Researcher: The target is a DUF3717 domain-containing protein from Burkholderia, possibly just one domain of it. Its largely helical site mixes greasy side chains with charged ones, so how does a nanobody cover the former while satisfying the latter?

The target sequence is: MESRIWTIGDIEQAINIWRARHASTEDGVLCKQARILAVPYTHMFLAGHESIDAAALSAEELDALKNALEPPSENRSE

The starting nanobody is: EVKLVESGGGLVQPGGSLRLSCAASGSSSSLFAMGWYRQTPGKQRDLVADIMPRGSPYYGDSVKGRFTISRDNTKNTVYLQMNSLKPEDTAVYYCYGMDLLNEDYWGQGTQVTVSS

Here is the predicted structure of the unmutated complex.
């Protein structure tokens, strides 16, 4: 059972990583993963919370965080 | 419903400076992303810069080092300081925002013209 604390800075870094991966000159809008992470980020920002327990994140939110910050090697393709 | 109102565009000589402002209204919640895109006739909108609530900026490659984005969360306003302007910066600049419901908002645009 994983009980990990993520900081608002961790979430912000993950969002920036997703923005860099999916930057587009055609559309310019944020990708799905960045939009998923925007929700917990903004709630923490408004509440003044510096950290959040992984158990408080949805599966999608946690997957987006881990993929950005701790990507599995087999998911990295050329 | 969120409305974005731009101001500060205009005509300026090459090497000059302009400051754009964009105020968000019609919502009590903070926008997640606020920023600026620009478009010239016949081309796609290009990211100029955006900024997160904590002040983490992201810049398009063509404006890095010349433009500075900033944000005042108490006024729901984003600013773009444009220095060392070049003729290729001539475009309509659109304010952009995204809310917690993943809805995108665009301003009506403000013209920036860099010409001698």
């Amino acid at each position: 059972m994983e009980s990990r604390i993520w900081t608002i800075g961790d979430i912000e870094q993950a969002i920036n990583i997703w923005r860099a991966r999916h930057a587009s000159t055609e559309d310019g809008v944020l990708c799905k993963q960045a939009r998923i992470l925007a929700v917990p980020y903004t709630h923490m920002f408004l509440a003044g919370h510096e950290s959040i327990d992984a158990a408080a994140l949805s599966a999608e939110e946690l997957d987006a965080l881990k993929n950005a910050l701790e990507p599995p090697s087999e998911n990295r393709s050329e | 419903e969120v409305k974005l109102v731009e101001s500060g565009g205009g005509l300026v000589q090459p090497g000059g400076s302009l400051r754009l402002s964009c105020a968000a209204s019609g919502s009590s919640s903070s926008l997640f992303a606020m920023g600026w895109y620009r478009q010239t006739p016949g081309k796609q909108r290009d990211l100029v810069a955006d900024i997160m609530p904590r002040g983490s900026p992201y810049y398009g490659d063509s404006v890095k080092g010349r433009f500075t984005i900033s944000r005042d969360n108490t006024k729901n306003t984003v600013y773009l300081q444009m220095n060392s302007l070049k003729p290729e910066d001539t475009a309509v600049y659109y304010c952009y925002g995204m809310d917690l419901l993943n809805e995108d908002y665009w301003g009506q645009g403000t013209q920036v013209t860099v010409s001698s």

Modeller: The structures and effects we discuss are computed predictions, with no binding measurements behind them. Numbering runs sequentially along each chain, without an antibody scheme. Each step edits the binder and is compared with the baseline, the best design so far.

Researcher: Does Ala33Leu, in CDR1, enhance binding?

Modeller: Yes, it is predicted to, and it becomes the baseline. Alanine only grazes the target's loop residue Leu30, whereas leucine rests against it. The longer side chain probably buries more nonpolar surface.

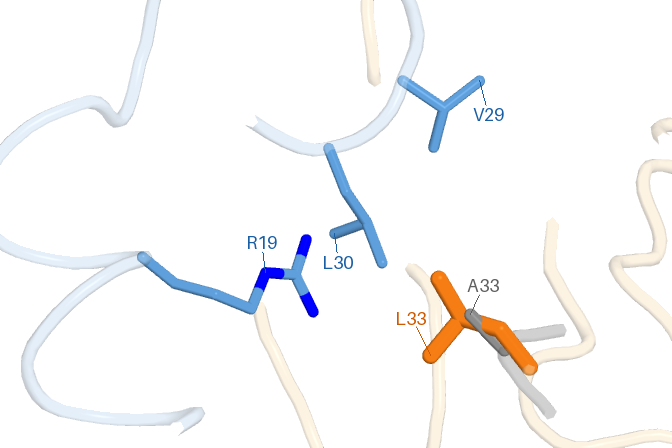
Ala33Leu near target Arg19, Val29 and Leu30, with the old side chain gray, the new one orange and target residues blue. Each close-up shows one of several predicted models, with close polar atoms joined by dashes; the text goes by what most predictions agree on, which may be fewer bonds.

Researcher: Do Leu33Ile and, in CDR2, Asp50Glu strengthen or weaken binding?

Modeller: They are predicted to weaken it, so the baseline stays. Isoleucine still meets target Leu30, and glutamate keeps the salt bridge to target Arg19. The contacts don't explain the loss, though altered branching or reach might.

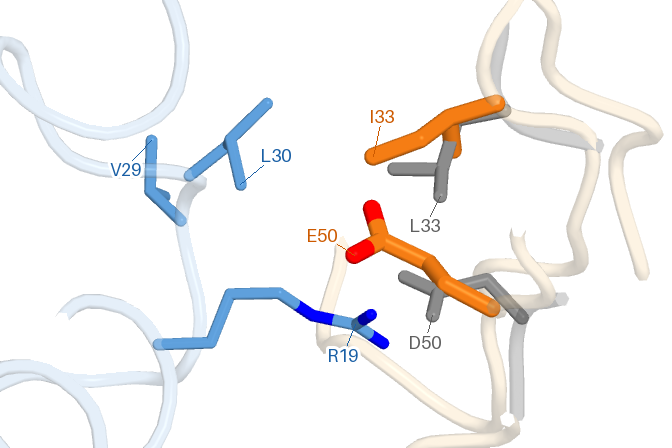
Leu33Ile and Asp50Glu near target Arg19, Val29 and Leu30.

Researcher: My colleague thinks Asp50Ala, Arg54Met and Ser56Leu in CDR2, with Met98Asp in CDR3, give poorer binding. Is that true?

Modeller: Yes, predicted binding is far poorer, with no reliable placement on the target. The edits remove salt bridges to target Arg19 and Glu12 and a hydrogen bond to target Asn16, and put a charge where methionine met target Leu30. Any of these could contribute.

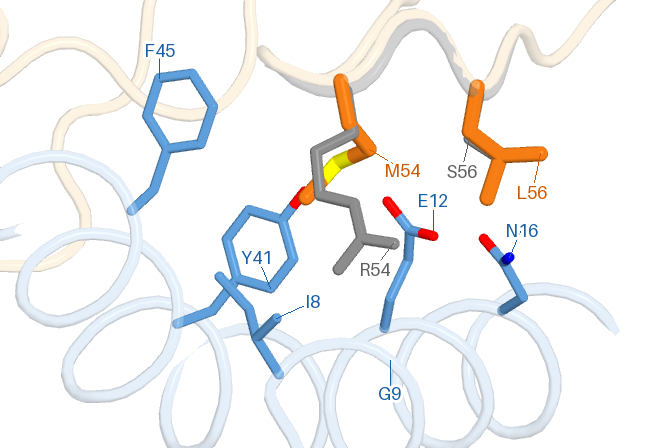
Arg54Met and Ser56Leu near target Glu12, Asn16 and Tyr41, with the variant laid onto the earlier design's pose.

Researcher: Do Met52Leu and Pro53Leu, both in CDR2, enhance binding?

Modeller: Yes, the prediction improves, and both are carried forward. Position 52 keeps target Ile15 and Tyr41 while exchanging Glu12 for Arg19. Position 53 keeps target Phe45 and moves from Tyr41 to Thr42. The leucines may fit this helical surface more snugly, but their contributions can't be separated.

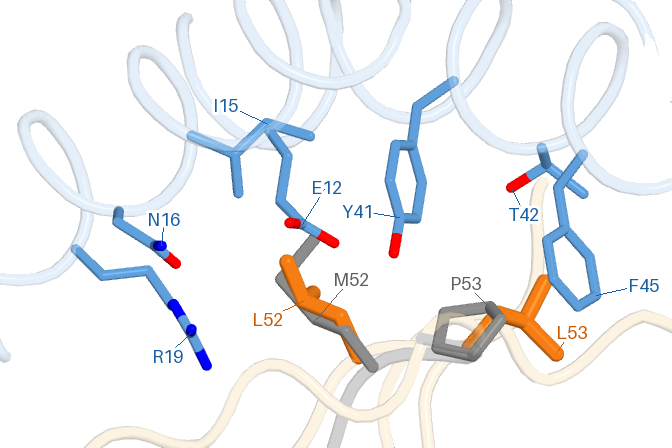
Met52Leu and Pro53Leu near target Ile15, Arg19, Tyr41, Thr42 and Phe45.

Researcher: Would Leu33Asp, Leu53Ser, Ser56Lys and Pro57Ile strengthen or weaken binding?

Modeller: They are predicted to weaken it greatly, leaving the binding position uncertain. Polar groups replace the leucines covering target Leu30 and Phe45. Lysine also brings positive charge near target Arg19, which the binder's Pro57 just brushed. No single culprit emerges.

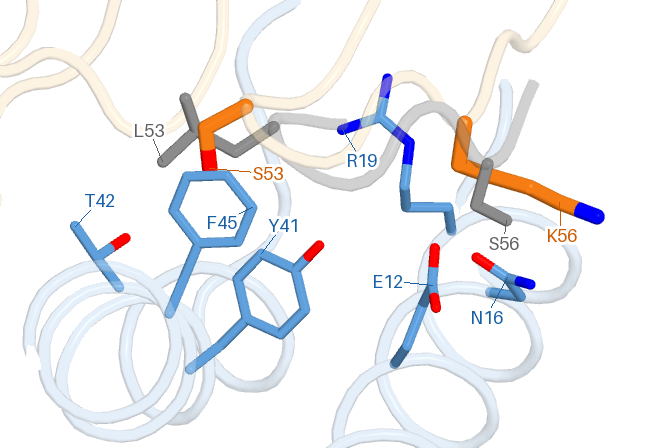
Leu53Ser and Ser56Lys near target Asn16, Arg19, Thr42 and Phe45.

Researcher: Does Tyr58Leu, in CDR2, bind more poorly, as my colleague supposes?

Modeller: No, predicted binding is comparable, and the baseline stands. Tyrosine lies against target Arg19 and Ala20, while leucine keeps only Arg19. The aromatic ring seems dispensable.

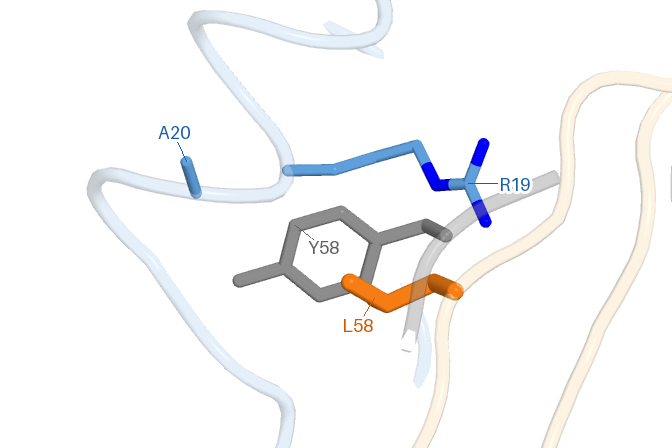
Tyr58Leu near target Arg19 and Ala20.

Researcher: Does Leu52Val with Tyr96Trp, in CDR3, enhance binding?

Modeller: No, it sharply reduces predicted binding. The shorter valine touches target Glu12 and Tyr41 but loses Ile15 and Arg19. Tryptophan loses tyrosine's hydrogen bond to the backbone of target Gly28 and finds no lasting partner. Either loss could matter.

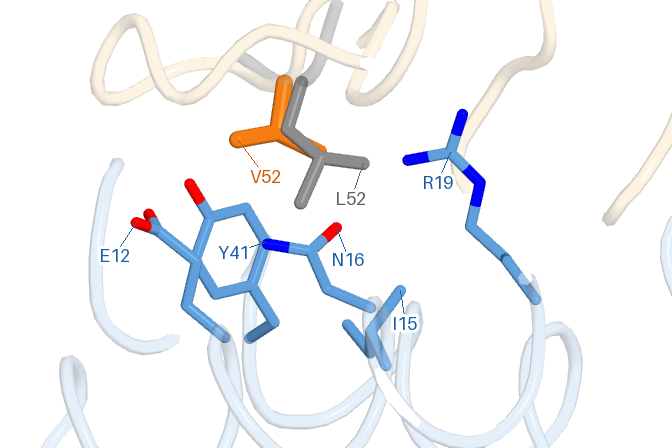
Leu52Val near target Glu12, Ile15, Arg19 and Tyr41.

Researcher: Do Tyr58Asp and Tyr96Ser strengthen or weaken it?

Modeller: Neither; predicted binding stays about the same, so neither edit is kept. Aspartate forms a salt bridge with target Arg19, while serine gives up the bond to target Gly28, and the binder's Leu33 slips off target Leu30. Gain and loss may cancel, or each may be minor.

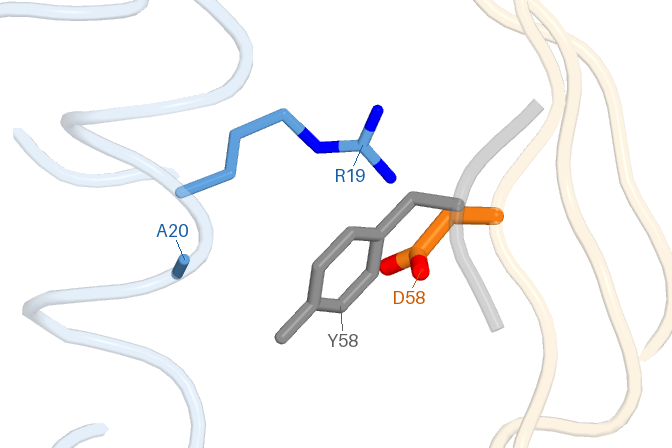
Tyr58Asp near target Arg19 and Ala20.

Researcher: My colleague expects poorer binding from Leu52Gln, Ser56Gly, Tyr58Phe and Tyr96Pro. What is your opinion?

Modeller: The prediction agrees, by a wide margin, and gives no trustworthy arrangement of the complex. Glutamine puts a polar group where leucine covered target Ile15, and glycine removes the hydroxyl beside target Asn16. Proline may distort the binder's backbone. Phenylalanine looks the mildest change, but none is isolated.

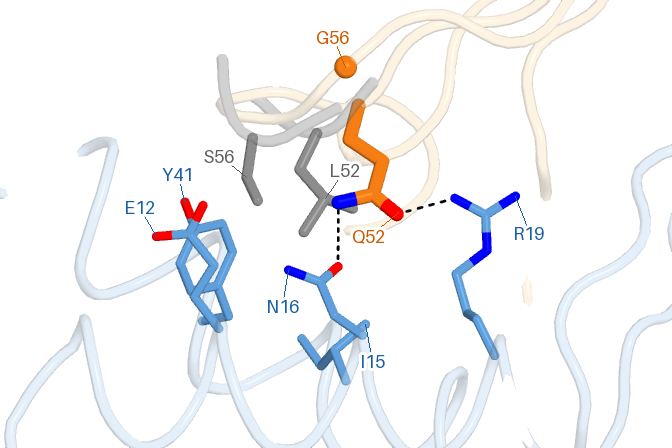
Leu52Gln and Ser56Gly near target Glu12, Ile15, Asn16 and Tyr41.

Researcher: Do Leu33Phe, Asp50Met, Leu53Phe and Tyr58Phe enhance binding?

Modeller: No, predicted binding falls steeply, and the binder has no dependable docking position. Methionine cannot replace the salt bridge to target Arg19, and rings may crowd the places where leucines met target Leu30 and Phe45. A greasier surface alone doesn't seem to suffice.

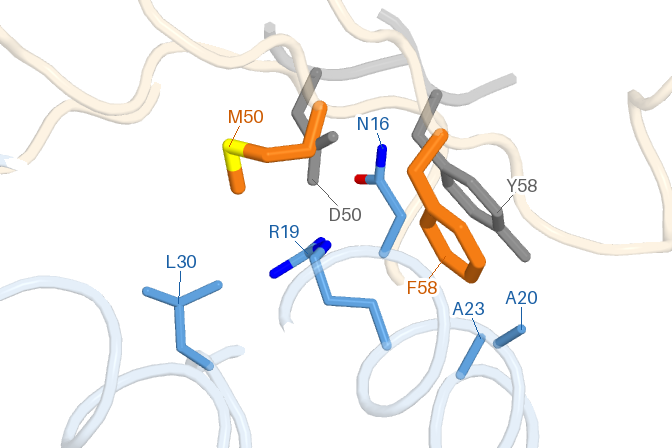
Tyr58Phe and Asp50Met near target Asn16, Arg19 and Ala20.

Researcher: Is Phe32Leu, in CDR1, predicted to strengthen or weaken binding?

Modeller: To weaken it, so phenylalanine stays. Leucine keeps target Ala38 and picks up Tyr41, but loses target Leu30. The smaller side chain probably fills the space between helix and loop less well.

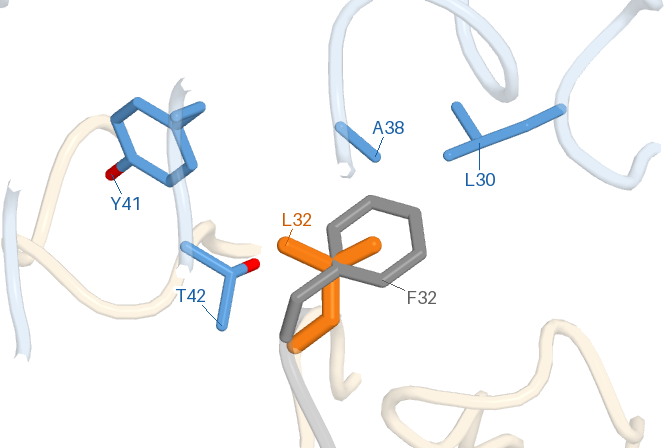
Phe32Leu near target Leu30, Ala38 and Tyr41.

Researcher: Is my colleague right that Phe32Trp with Met98Ala binds more poorly?

Modeller: No, it is predicted to bind more strongly and becomes the baseline. Tryptophan keeps target Leu30 and Ala38 and adds Ala34 and Arg35. Alanine gives up methionine's contact with target Arg35 and only skims target Leu30. Trimming position 98 may make room for the larger ring, so the credit belongs to the pair.

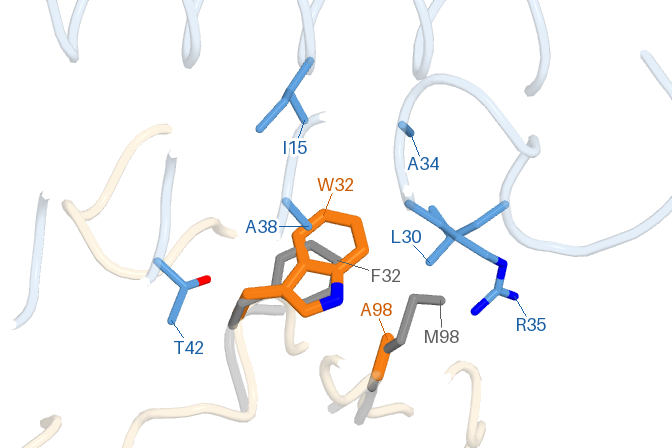
Phe32Trp and Met98Ala near target Leu30, Ala34, Arg35 and Ala38.

Researcher: Does Ser30Leu in CDR1, with Leu100Ala in CDR3, enhance binding?

Modeller: No, predicted binding is essentially unaltered, and the baseline holds. Serine had no stable partner, whereas leucine reaches target Phe45 and Leu46. Alanine keeps target Thr42 but releases Ala38 and Val39. Nonpolar contact gained in one place may offset that lost in another.

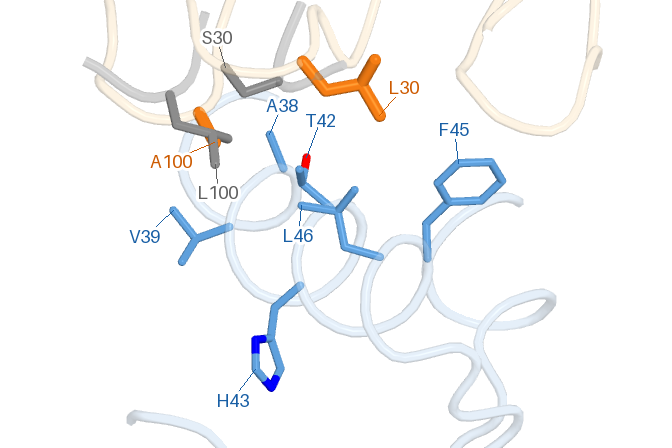
Leu100Ala and Ser30Leu near target Val39, Thr42, Phe45 and Leu46.

Researcher: Does Arg54Phe strengthen or weaken binding?

Modeller: It is predicted to weaken it, and arginine stays. Both residues lie against target Ile8, Tyr41 and Phe45, with a backbone hydrogen bond to Tyr41, but phenylalanine loses the salt bridge to target Glu12. Arginine probably suits this spot because it offers a hydrocarbon stem and a charged tip.

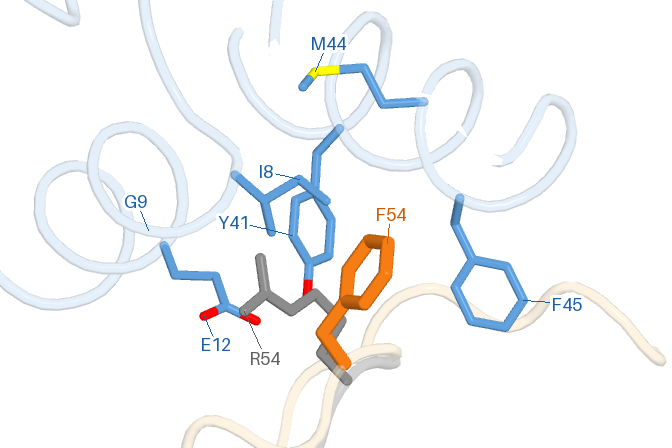
Arg54Phe near target Ile8, Glu12, Tyr41 and Phe45.

Researcher: My colleague thinks Ser30Leu, Tyr58Asn, Leu100Ala and Asn102Trp together bind more poorly. Do they?

Modeller: No, they are predicted to bind more strongly, and all are carried forward. Positions 30 and 100 make the same exchange as before. Asn58 leaves target Ala20 and lightly touches Arg19. In CDR3, Trp102 lies against target Arg35 and Ile36, where asparagine hardly reached Arg35. Since Ser30Leu with Leu100Ala was neutral, the added edits seem to tip the balance. Tryptophan's broad face is the likelier reason, though it isn't isolated.

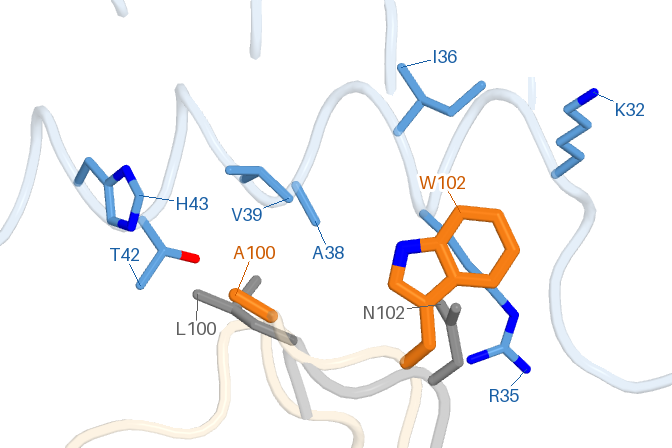
Leu100Ala and Asn102Trp near target Arg35, Ile36, Val39 and Thr42.

Researcher: Does Tyr96Leu enhance binding?

Modeller: No, it reduces predicted binding and is dropped. Tyrosine now rests on target Val29, while leucine makes no persistent contact, so reach may matter. Serine was tolerated here alongside Tyr58Asp in an earlier baseline, so the preference may depend on its surroundings.

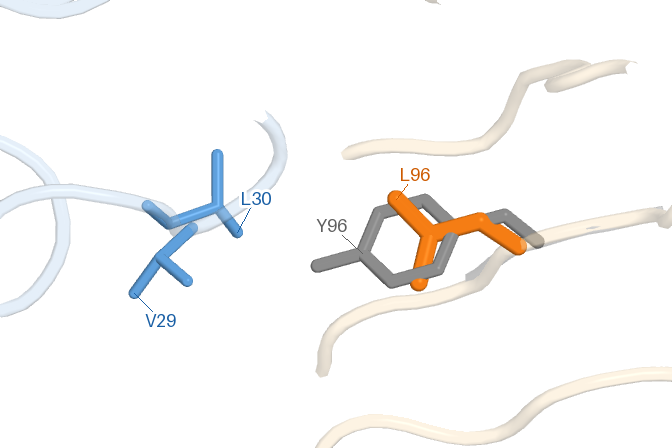
Tyr96Leu near target Val29 and Leu30.

Researcher: Do Trp32Phe and Arg54Leu strengthen or weaken binding?

Modeller: They are predicted to weaken it, leaving the baseline in place. Phenylalanine loses target Ile15 and Ala34, which tryptophan reaches in this design. Leucine retains arginine's neighbors and adds a backbone hydrogen bond to target Glu12, but carries no charge to complement it. Either edit could be responsible.

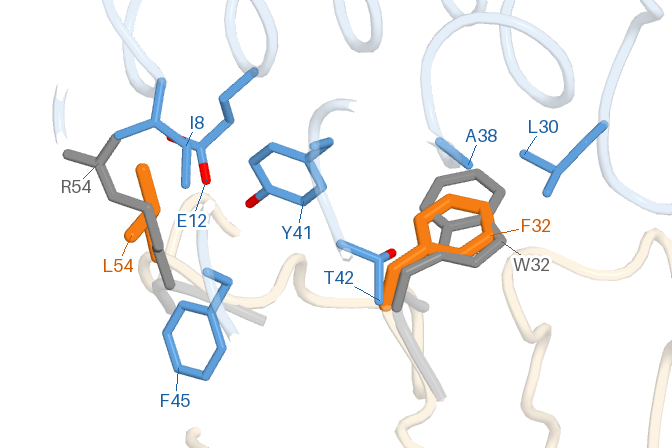
Arg54Leu and Trp32Phe near target Glu12, Leu30, Ala38 and Tyr41.

Researcher: Is it true, as my colleague thinks, that Asp50Phe with Arg54Val binds more poorly?

Modeller: Yes, far more poorly in the prediction. Phenylalanine touches target Arg19 without the salt bridge, and valine falls short of target Glu12. New hydrogen bonds from elsewhere on the binder to those residues apparently don't compensate for removing their charged partners.

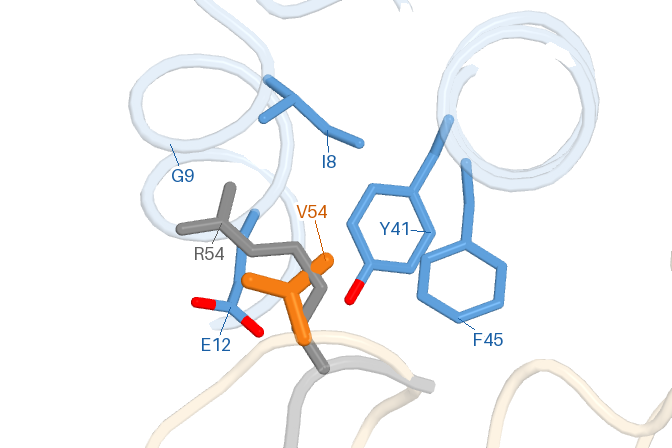
Arg54Val near target Ile8, Glu12, Tyr41 and Phe45.

Researcher: Do Tyr96Ile and Ala100Met enhance binding?

Modeller: No, they reduce predicted binding, so neither is kept. Methionine extends beyond target Thr42 to Val39 and His43, but isoleucine scarcely reaches target Val29, and the binder's Trp32 loses target Tyr41. The losses seem to outweigh the added contact.

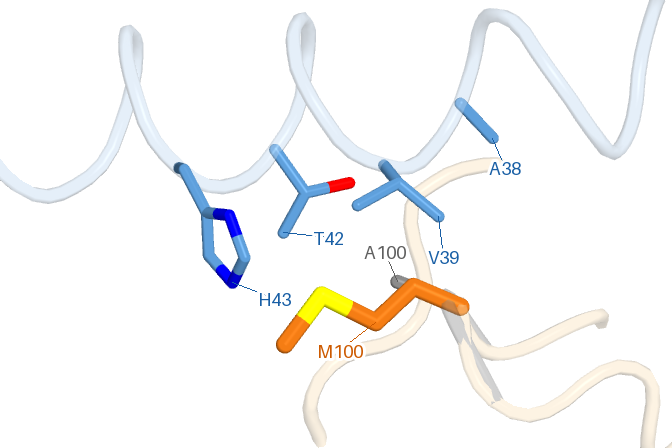
Ala100Met near target Val39, Thr42 and His43.

Researcher: Which design is best overall?

Modeller: The one carrying Ser30Leu, Phe32Trp, Ala33Leu, Met52Leu, Pro53Leu, Tyr58Asn, Met98Ala, Leu100Ala and Asn102Trp. It is predicted to bind far better than the start, with a confidently modelled interface.

Its sequence is: EVKLVESGGGLVQPGGSLRLSCAASGSSSLLWLMGWYRQTPGKQRDLVADILLRGSPNYGDSVKGRFTISRDNTKNTVYLQMNSLKPEDTAVYYCYGADALWEDYWGQGTQVTVSS

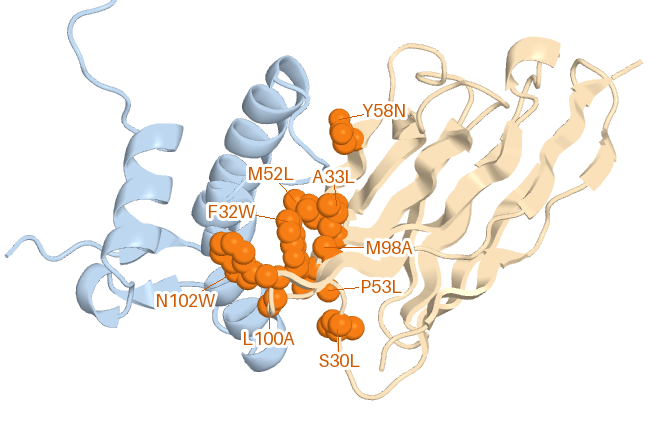
The whole final complex, with the target pale blue, the binder pale orange and side chains that differ from the start as orange spheres.

Researcher: So what does this target want from a binder?

Modeller: The predictions favor well-fitted nonpolar side chains flanked by complementary charges. Binder position 32 favors a large aromatic between target Ile15, Leu30 and Ala38, best as tryptophan paired with alanine at 98. Leucine suits 33 against target Leu30, 52 against target Ile15 and Tyr41, and 53 against target Thr42 and Phase-adjacent Phe45. Binder Tyr96 covers target Val29, and binder Trp102 covers target Arg35 and Ile36, though its benefit appears only in combination.

Among polar residues, the predictions favor keeping binder Asp50 opposite target Arg19, binder Arg54 beside target Glu12, and binder Ser56 bonded to target Asn16. The evidence for 50 and 56 comes only from combined edits. Binder Asp104 pairs with target Arg35, but is never varied. Position 58 is tolerant, and leucine at 30 with alanine at 100 is about an even trade.

The predictions argue against swapping those charged residues for hydrophobic ones, making the central leucines polar, shrinking position 32, or putting leucine or isoleucine at 96.